A proline sits partway along a short helical stretch of the target, a DUF2267 domain-containing protein from Streptomyces. With leucine, valine, alanine and cysteine just after it, its ring forms part of a nonpolar patch, and a nearby helix brings glutamates to the edge of the site. The binder is an antibody Fv.

The target sequence: MQLEEFLDDIRVRGGYDSPLSAAQAAEAALEILGAHLVGDDLIDLARLLPHQCTPVLACTAPASEPLTPSAFIAAVADRTDGDLLAGRRHATAVLSAITAAADEAVLTRLITQLPPGYDELFGHAEPVVATSA

The starting design: VH: EVQLVESGGGLVQPDGSLRLSCAVSGYTSSSRNYVNWIRQTPGKGLEWVASVFSDGTPAYNPSVKGRITISRDGSKNTFYLQMNSLRAEDTAVYYCAKFEIPELGEFRVVWGQGTLVTVSS VL: DIQLTQSPSSLSASVGDRVTITCRASKSDDGGRLNLLNWYQQKPGRAPKLLIYALSELQSGVPSRFSGSGSGTHFTLTISSLQPEDFATYYCQQQLRSRMTFGQGTKVEIK

In silico complex, binder last:
Amino acid sequence: MQLEEFLDDIRVRGGYDSPLSAAQAAEAALEILGAHLVGDDLIDLARLLPHQCTPVLACTAPASEPLTPSAFIAAVADRTDGDLLAGRRHATAVLSAITAAADEAVLTRLITQLPPGYDELFGHAEPVVATSA
Amino acid sequence: EVQLVESGGGLVQPDGSLRLSCAVSGYTSSSRNYVNWIRQTPGKGLEWVASVFSDGTPAYNPSVKGRITISRDGSKNTFYLQMNSLRAEDTAVYYCAKFEIPELGEFRVVWGQGTLVTVSS
Amino acid sequence: DIQLTQSPSSLSASVGDRVTITCRASKSDDGGRLNLLNWYQQKPGRAPKLLIYALSELQSGVPSRFSGSGSGTHFTLTISSLQPEDFATYYCQQQLRSRMTFGQGTKVEIK
Repeated sequence: MQLEEFLDDIRVRGGYDSPLSAAQAAEAALEILGAHLVGDDLIDLARLLPHQCTPVLACTAPASEPLTPSAFIAAVADRTDGDLLAGRRHATAVLSAITAAADEAVLTRLITQLPPGYDELFGHAEPVVATSA
Repeated sequence: EVQLVESGGGLVQPDGSLRLSCAVSGYTSSSRNYVNWIRQTPGKGLEWVASVFSDGTPAYNPSVKGRITISRDGSKNTFYLQMNSLRAEDTAVYYCAKFEIPELGEFRVVWGQGTLVTVSS
Repeated sequence: DIQLTQSPSSLSASVGDRVTITCRASKSDDGGRLNLLNWYQQKPGRAPKLLIYALSELQSGVPSRFSGSGSGTHFTLTISSLQPEDFATYYCQQQLRSRMTFGQGTKVEIK
């Protein structure tokens, strides 16, 4: 997938004025998301994304504890110097664009590594976590 | 324009200690600091020593863990490399290098000029 | 515990030649690898300079005669038409979150 295509999808989903705004949202969300992934799942995510996204994933320190969906939104808001509404906008735009790029099996593995409630941010039709509850 | 300046190199005896500094100036608007210490021995290649991520988390090359500590002054954008129990094989030019990832796309690396550490045998 | 091995260790070539340098990564124990593989150029007495990042992304200001490719554990740097200013040592470098590894370097000498 080309970077321009990925950023344009994010731009449309988030209603951003420019590819630059979409890139800033993507950088913030990918940095924070990438901290929750380990091993082959992080590599699989990187392979689904444009090569220009790899430095963000490779240079982010692993999270010591997973963030809840609300804490994730707050972290994105803080990273982009915005309010929680902006943080949710960025999170959903980026994560749903990943959903559109990901194979269903890869997406399911990504979501199951995360706390309950991330399926909503990814825009997944059915919550994958429901299979464990 | 981001600039890095190393200092603190010099001659030290085996089993001695030395503290290197890396001063970072000329910030971009992102102001994120992922700073790395990389050394180079004469006639050999580059070797990673230690890093501090933008969140302050350190990471170390296993070959130096326990002898070397990386830290930063959060308020002053100065990064330190404390080196203890120095050996002849620690003789090298020590670089600090800052990794930058502005606006998700163009990865950049800014290097300092290097500072020489010589461990006399 | 990832090792990067470059080949060749040195080479001599004429201006205008096509030069290819290879970099091979050893497999990591836990499989936590990313393809942030970078190429640097270093001239004597100077700090390294980034040429290519993320396998094939050319840094702004780097001449288009430089290109990178590869996958898995096998990577290449190509100079399509060697110029006199390309005399230098070239390093591959892999970034893996909490680890960074450099190849041993390839010295390119201009005949």

Every structure and outcome here is computed, with effects obtained by comparing predicted interfaces, and nothing is measured. Binder residues are marked HC or LC, for heavy or light chain, and unmarked residues belong to the target. Numbering runs sequentially along each chain rather than by an antibody scheme. Each variant is built on, and compared with, the best design so far, which we call the template.

Where is the HC F53->S + HC S54->T variant predicted to land relative to the template? Below it. In CDR-H2, the ring of HC F53 lies against the target's C59, T60 and A61, whereas serine only grazes A61. The new threonine hydrogen-bonds to E31, and LC R33 gains a salt bridge to D40, but HC T57 leaves A61 and HC R32 leaves R79. The polar gains may fail to repay the lost packing, though we cannot separate the two mutations. We keep the starting design.

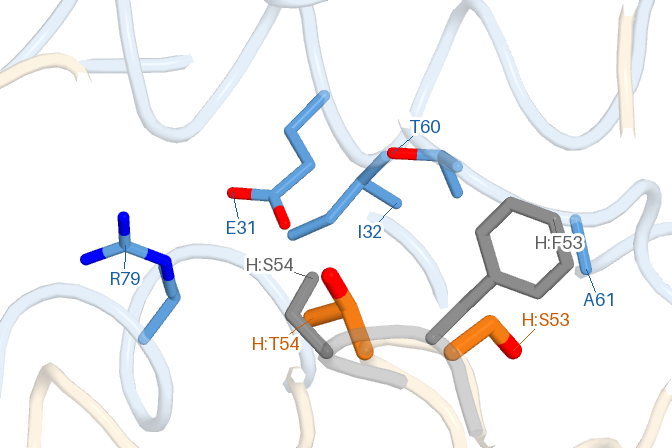
HC F53->S + HC S54->T near the target's E31, T60 and A61, with old side chains in gray, new ones in orange and target residues in blue. Only one of the repeated predictions is pictured each time, with dashes for its possible hydrogen bonds; a bond that most other predictions lack is treated as absent in the text.

Is the LC R33->E + LC E57->L variant predicted to be the better binder? Yes, it is. LC position 33, in CDR-L1, only brushes the target's I43 with either charge. The visible change is in CDR-L2, where glutamate scarcely reaches H51 and Q52 and leucine rests against both. Leucine can cover a histidine ring without the cost of stripping water from a charge, a plausible source of the gain, although neither mutation is tested alone. Both enter the template.

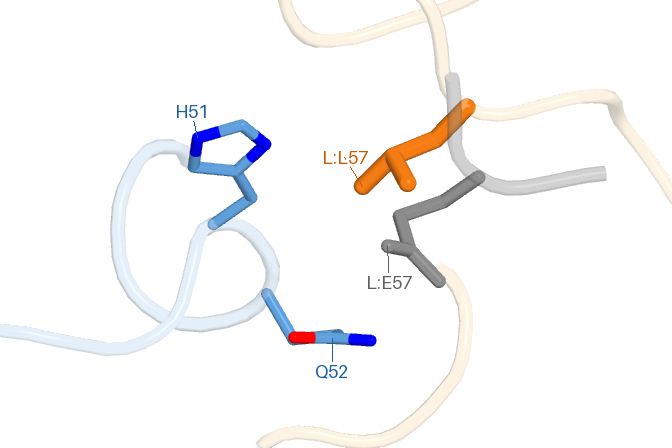
LC E57->L beside the target's H51 and Q52.

Is HC I101->V + LC L34->F a neutral change for predicted binding? Yes, neutral. In CDR-H3, the shorter valine holds on to P55 and V56 but loses C59, and HC L104 also slips off V56. In CDR-L1, phenylalanine keeps the leucine's contacts with L42, T54, L57 and A58 and adds I43 and A46. A loss in one loop may cancel a gain in the other, or both may matter little. The template stays as it is.

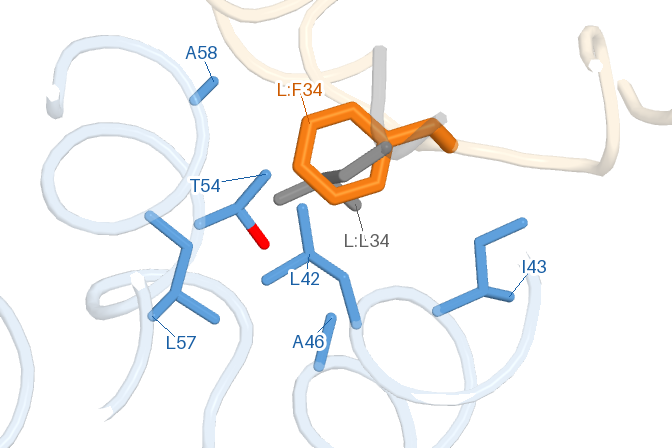
LC L34->F among the target's L42, I43, A46, T54, L57 and A58.

Is HC I101->F expected to enhance affinity or reduce it? Neither. Isoleucine already touches the target's P55, V56 and C59, and phenylalanine touches the same residues. The larger side chain suits this nonpolar surface but finds no new partner, which may explain the tie. We do not adopt it here.

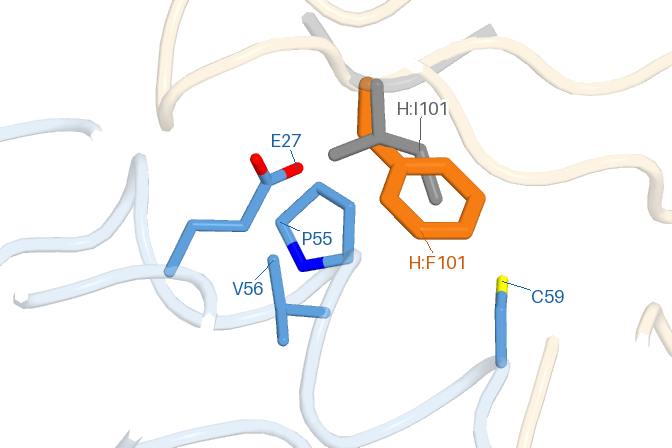
HC I101->F against the target's P55, V56 and C59.

Does HC N33->S + HC E103->T damage predicted binding? It doesn't; binding is predicted to improve. HC position 33, in CDR-H1, has no lasting contact with the target before or after. HC E103, in CDR-H3, leans on L20 but places its negative charge near E27, while threonine is uncharged and only skims L20, A23 and E27. Relief of that repulsion is a reasonable explanation, though the serine could contribute indirectly. Nearby, HC L104 gains L3, the backbone of LC A54 hydrogen-bonds to H51, and HC I101 loses C59. We carry both mutations forward.

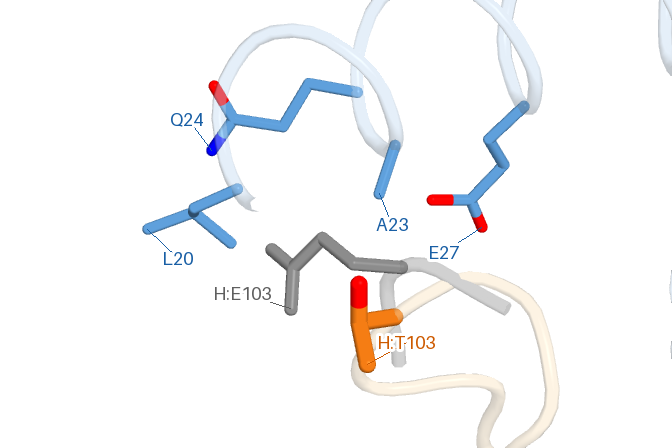
HC E103->T near the target's L20, A23 and E27.

Where is HC I101->F predicted to land relative to this new template? Above it. Isoleucine now reaches only P55 and V56, so phenylalanine has something to add, and it restores the contact with C59. HC R32 also gains a salt bridge to E31, while the LC A54 hydrogen bond, HC T57's contact with A61 and HC L104's with V56 drop away. The same mutation earlier made no difference, which suggests that extra bulk pays when its surroundings leave a gap. HC F101 joins the template.

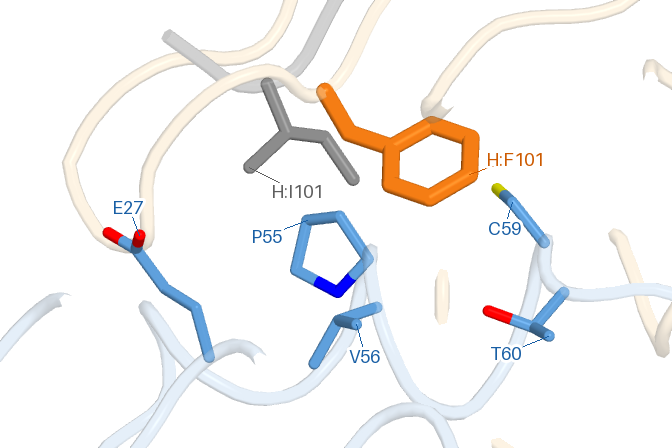
HC I101->F with the target's P55, V56, C59 and T60.

Is the HC F53->Y + HC L104->V variant predicted to bind better? No, it is predicted to be far worse. Tyrosine actually widens the CDR-H2 contact, from A61 alone to C59, T60 and A61. In CDR-H3, however, HC L104 reaches L3, E27 and C53 and hydrogen-bonds to E27 through its backbone. Valine gives all of that up and meets only A23, and HC S31 loses its hydrogen bond to R79. The contacts cast suspicion on the valine, but a pair cannot settle the matter. Neither mutation is kept.

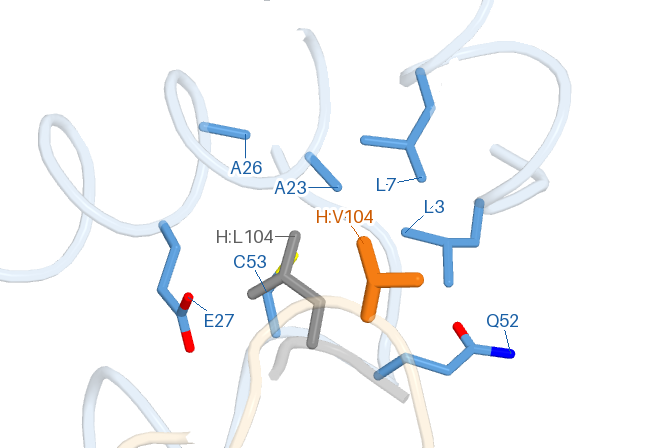
HC L104->V among the target's L3, A23, E27 and C53.

Is HC F107->L predicted to be a neutral change? No, it is detrimental. This CDR-H3 ring rests on the target's P55, and leucine hardly reaches it. Aromatic faces pair well with proline rings, so nonpolar character alone is probably not enough here. HC F101 also loses V56, and HC L104 its backbone bond to E27. New contacts with C59, T60 and A61 apparently do not compensate, and HC F107 stays.

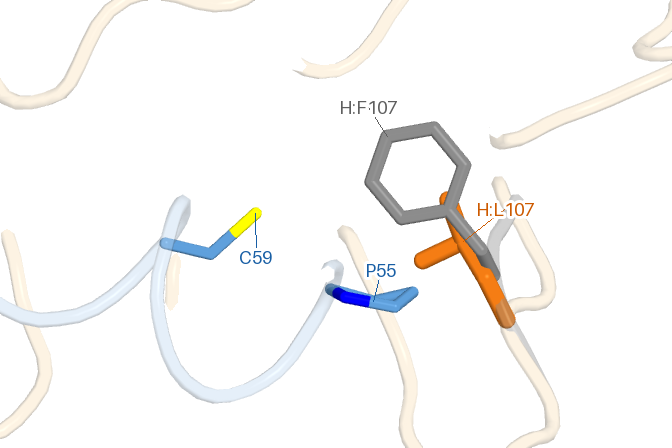
HC F107->L beside the target's P55 and C59.

Is HC L104->V on its own expected to enhance affinity or reduce it? It is expected to reduce it sharply. Valine touches L7 and A23, but the contacts with L3, E27 and C53 disappear, along with the backbone bond to E27 and the HC S31 bond to R79. Gains elsewhere, including a hydrogen bond from LC R97 to the backbone of A35, do not rescue it. Shorter and branched close to the backbone, valine seems unable to reach between the helices as leucine does. This mutation alone could account for the earlier pair's fall, and we keep the leucine.

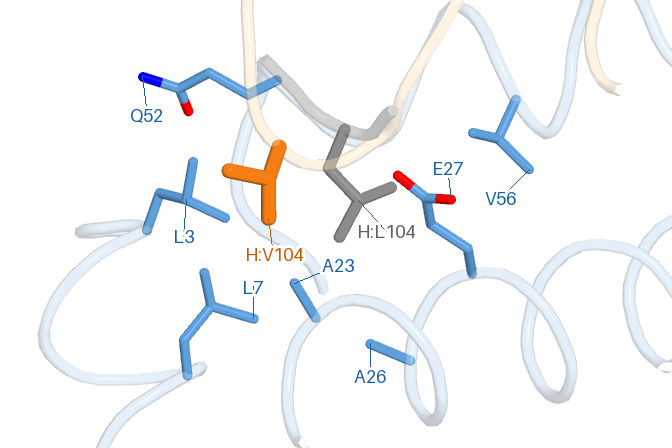
HC L104->V near the target's L3, L7, A23 and E27.

Does LC L55->E harm predicted binding? It doesn't; the prediction holds steady. This CDR-L2 position only grazes the target's H51 with either side chain, so the charge can probably stay in water. Other contacts trade off: LC S56 gains a hydrogen bond to H51, for example, while LC L36 and LC R97 loosen from A58. The template is unchanged.

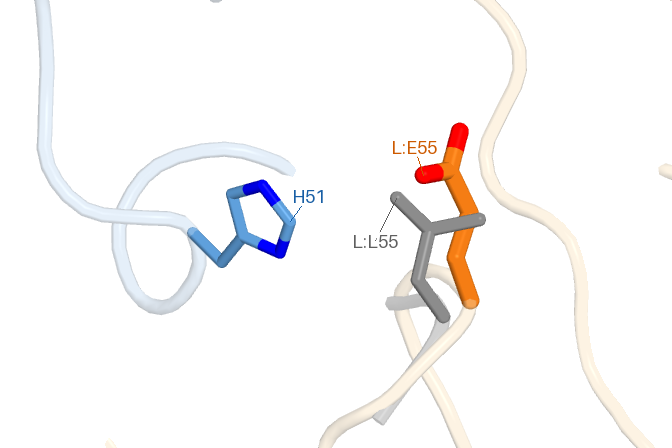
LC L55->E next to the target's H51.

Where does the LC L36->E variant land in the predictions, relative to the template? Far below it. In CDR-L1, the leucine covers P55 and A58, whereas glutamate leaves both for T54. Its neighbors suffer too, with HC F107 losing P55, HC F101 losing V56 and LC L34 losing A58. The substitution just tolerated at the rim now falls in the nonpolar center, where a charge with no partner probably disrupts the packing of both chains. LC L36 stays.

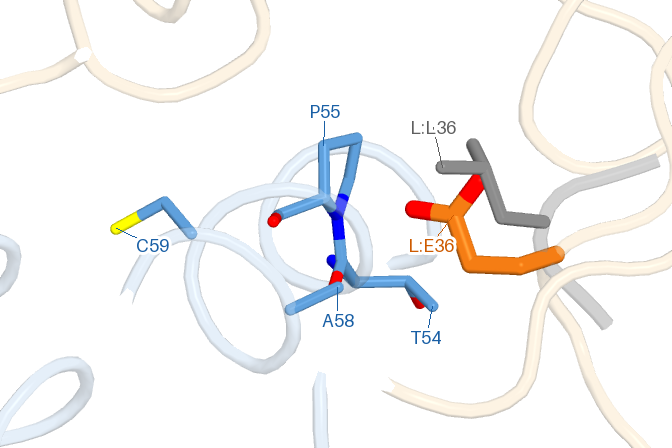
LC L36->E by the target's T54, P55, A58 and C59.

Is the HC L104->V + LC Q95->L variant predicted to be the stronger binder? No, it is predicted to be much weaker. In CDR-L3, leucine settles against C59, which glutamine only brushed. But the valine again trades L3, E27 and C53 for A23, and the HC S31 bond to R79 again breaks. Since valine alone causes a large drop, we learn only that LC L95 does not rescue it. We discard the pair.

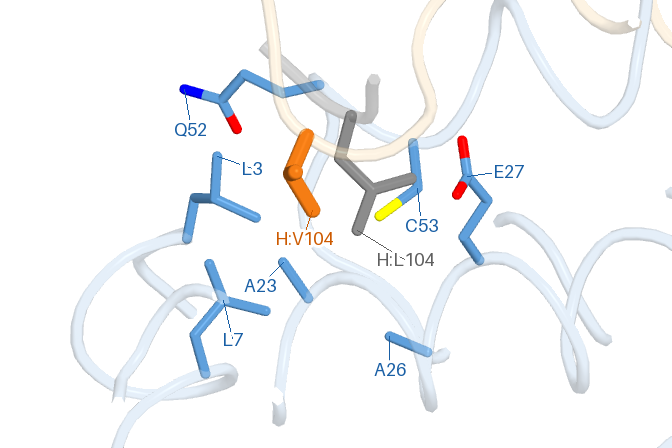
HC L104->V with the target's L3, A23, E27 and C53.

Is HC F53->T + LC Y53->V neutral as far as predicted binding goes? No, it is strongly detrimental. Threonine loses the hold that HC F53 has on A61 and finds no stable replacement. At the LC framework position, valine still touches P55, though it has much less surface to offer than tyrosine. Removing two aromatic rings likely thins the interface, despite small gains at A46, H51 and C59, but we cannot apportion the loss. Both rings remain in the template.

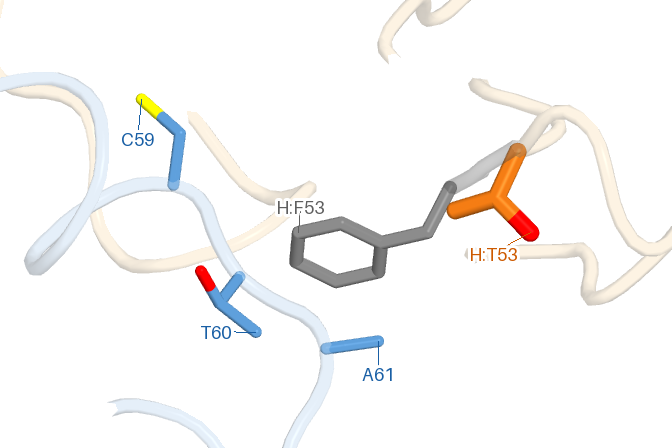
HC F53->T near the target's C59, T60 and A61.

Is LC Q59->E expected to raise affinity or lower it? Neither. This CDR-L2 position makes no persistent contact with the target as glutamine or as glutamate, so the added charge probably has little to act on. LC L34 drifts off A58 without evident cost. We leave the template alone.

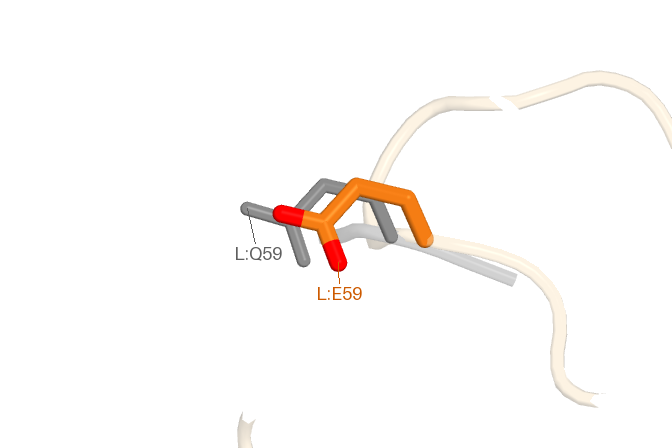
LC Q59->E, with no target residue close enough to draw.

Does HC L104->D + LC L34->F damage predicted binding? It does, severely. Phenylalanine extends the CDR-L1 contact from L42 and A58 to A46, T54 and L57. Aspartate, though, keeps only a faint touch on L3, losing C53 and E27, and HC R32 loses its salt bridge to E27. A short, negative side chain is a poor match for a largely nonpolar recess beside a glutamate. Given the valine results, and the earlier tie that included LC F34, aspartate is the likelier cause. Neither mutation is adopted.

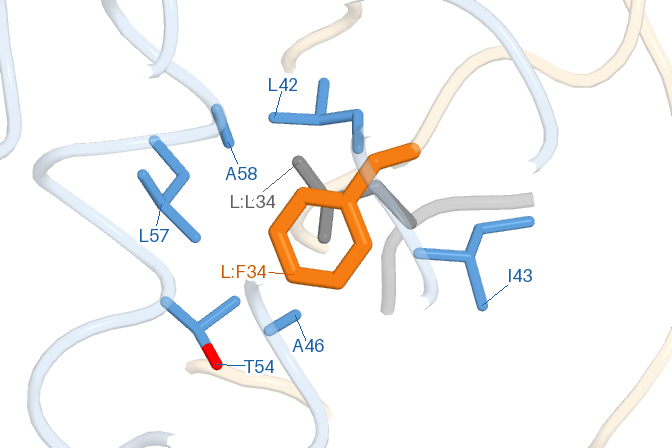
LC L34->F against the target's L42, A46, T54, L57 and A58.

The best design overall therefore carries HC N33->S + HC I101->F + HC E103->T + LC R33->E + LC E57->L. It is predicted to bind far better than the starting design, with a confidently modelled interface.

Its sequence: VH: EVQLVESGGGLVQPDGSLRLSCAVSGYTSSSRSYVNWIRQTPGKGLEWVASVFSDGTPAYNPSVKGRITISRDGSKNTFYLQMNSLRAEDTAVYYCAKFEFPTLGEFRVVWGQGTLVTVSS VL: DIQLTQSPSSLSASVGDRVTITCRASKSDDGGELNLLNWYQQKPGRAPKLLIYALSLLQSGVPSRFSGSGSGTHFTLTISSLQPEDFATYYCQQQLRSRMTFGQGTKVEIK

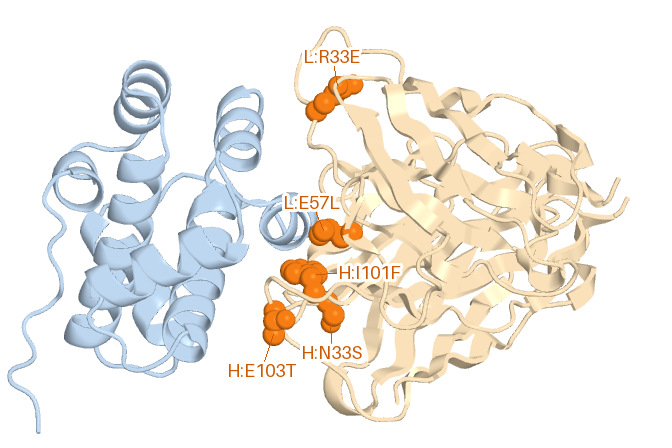
The whole final complex, with the target in pale blue, the binder in pale orange and the side chains that differ from the start as orange spheres.

So what does this target want from a binder? The predictions favor a nonpolar cover over its P55, V56, A58 and C59, supplied by an aromatic ring at HC 107, leucine at LC 36 and, once the neighboring HC mutations are in place, phenylalanine at HC 101. They strongly favor leucine at HC 104, reaching toward L3 and C53 with its backbone bonded to E27. On evidence from paired mutations only, they also favor aromatics at HC 53 and LC 53, leucine at LC 57 against H51 and Q52, and an uncharged residue at HC 103.

Around this core, the modelled interface has HC R32 pairing with E27 and E31, HC S31 bonding to R79, and LC R97 bonding to the target's backbone, though none of these is tested by mutation. Peripheral LC 55 and LC 59 accept glutamate without predicted gain. What the predictions disfavor is shortening HC 104, shrinking the rings around P55, and placing negative charge on the nonpolar center or, probably, beside E27.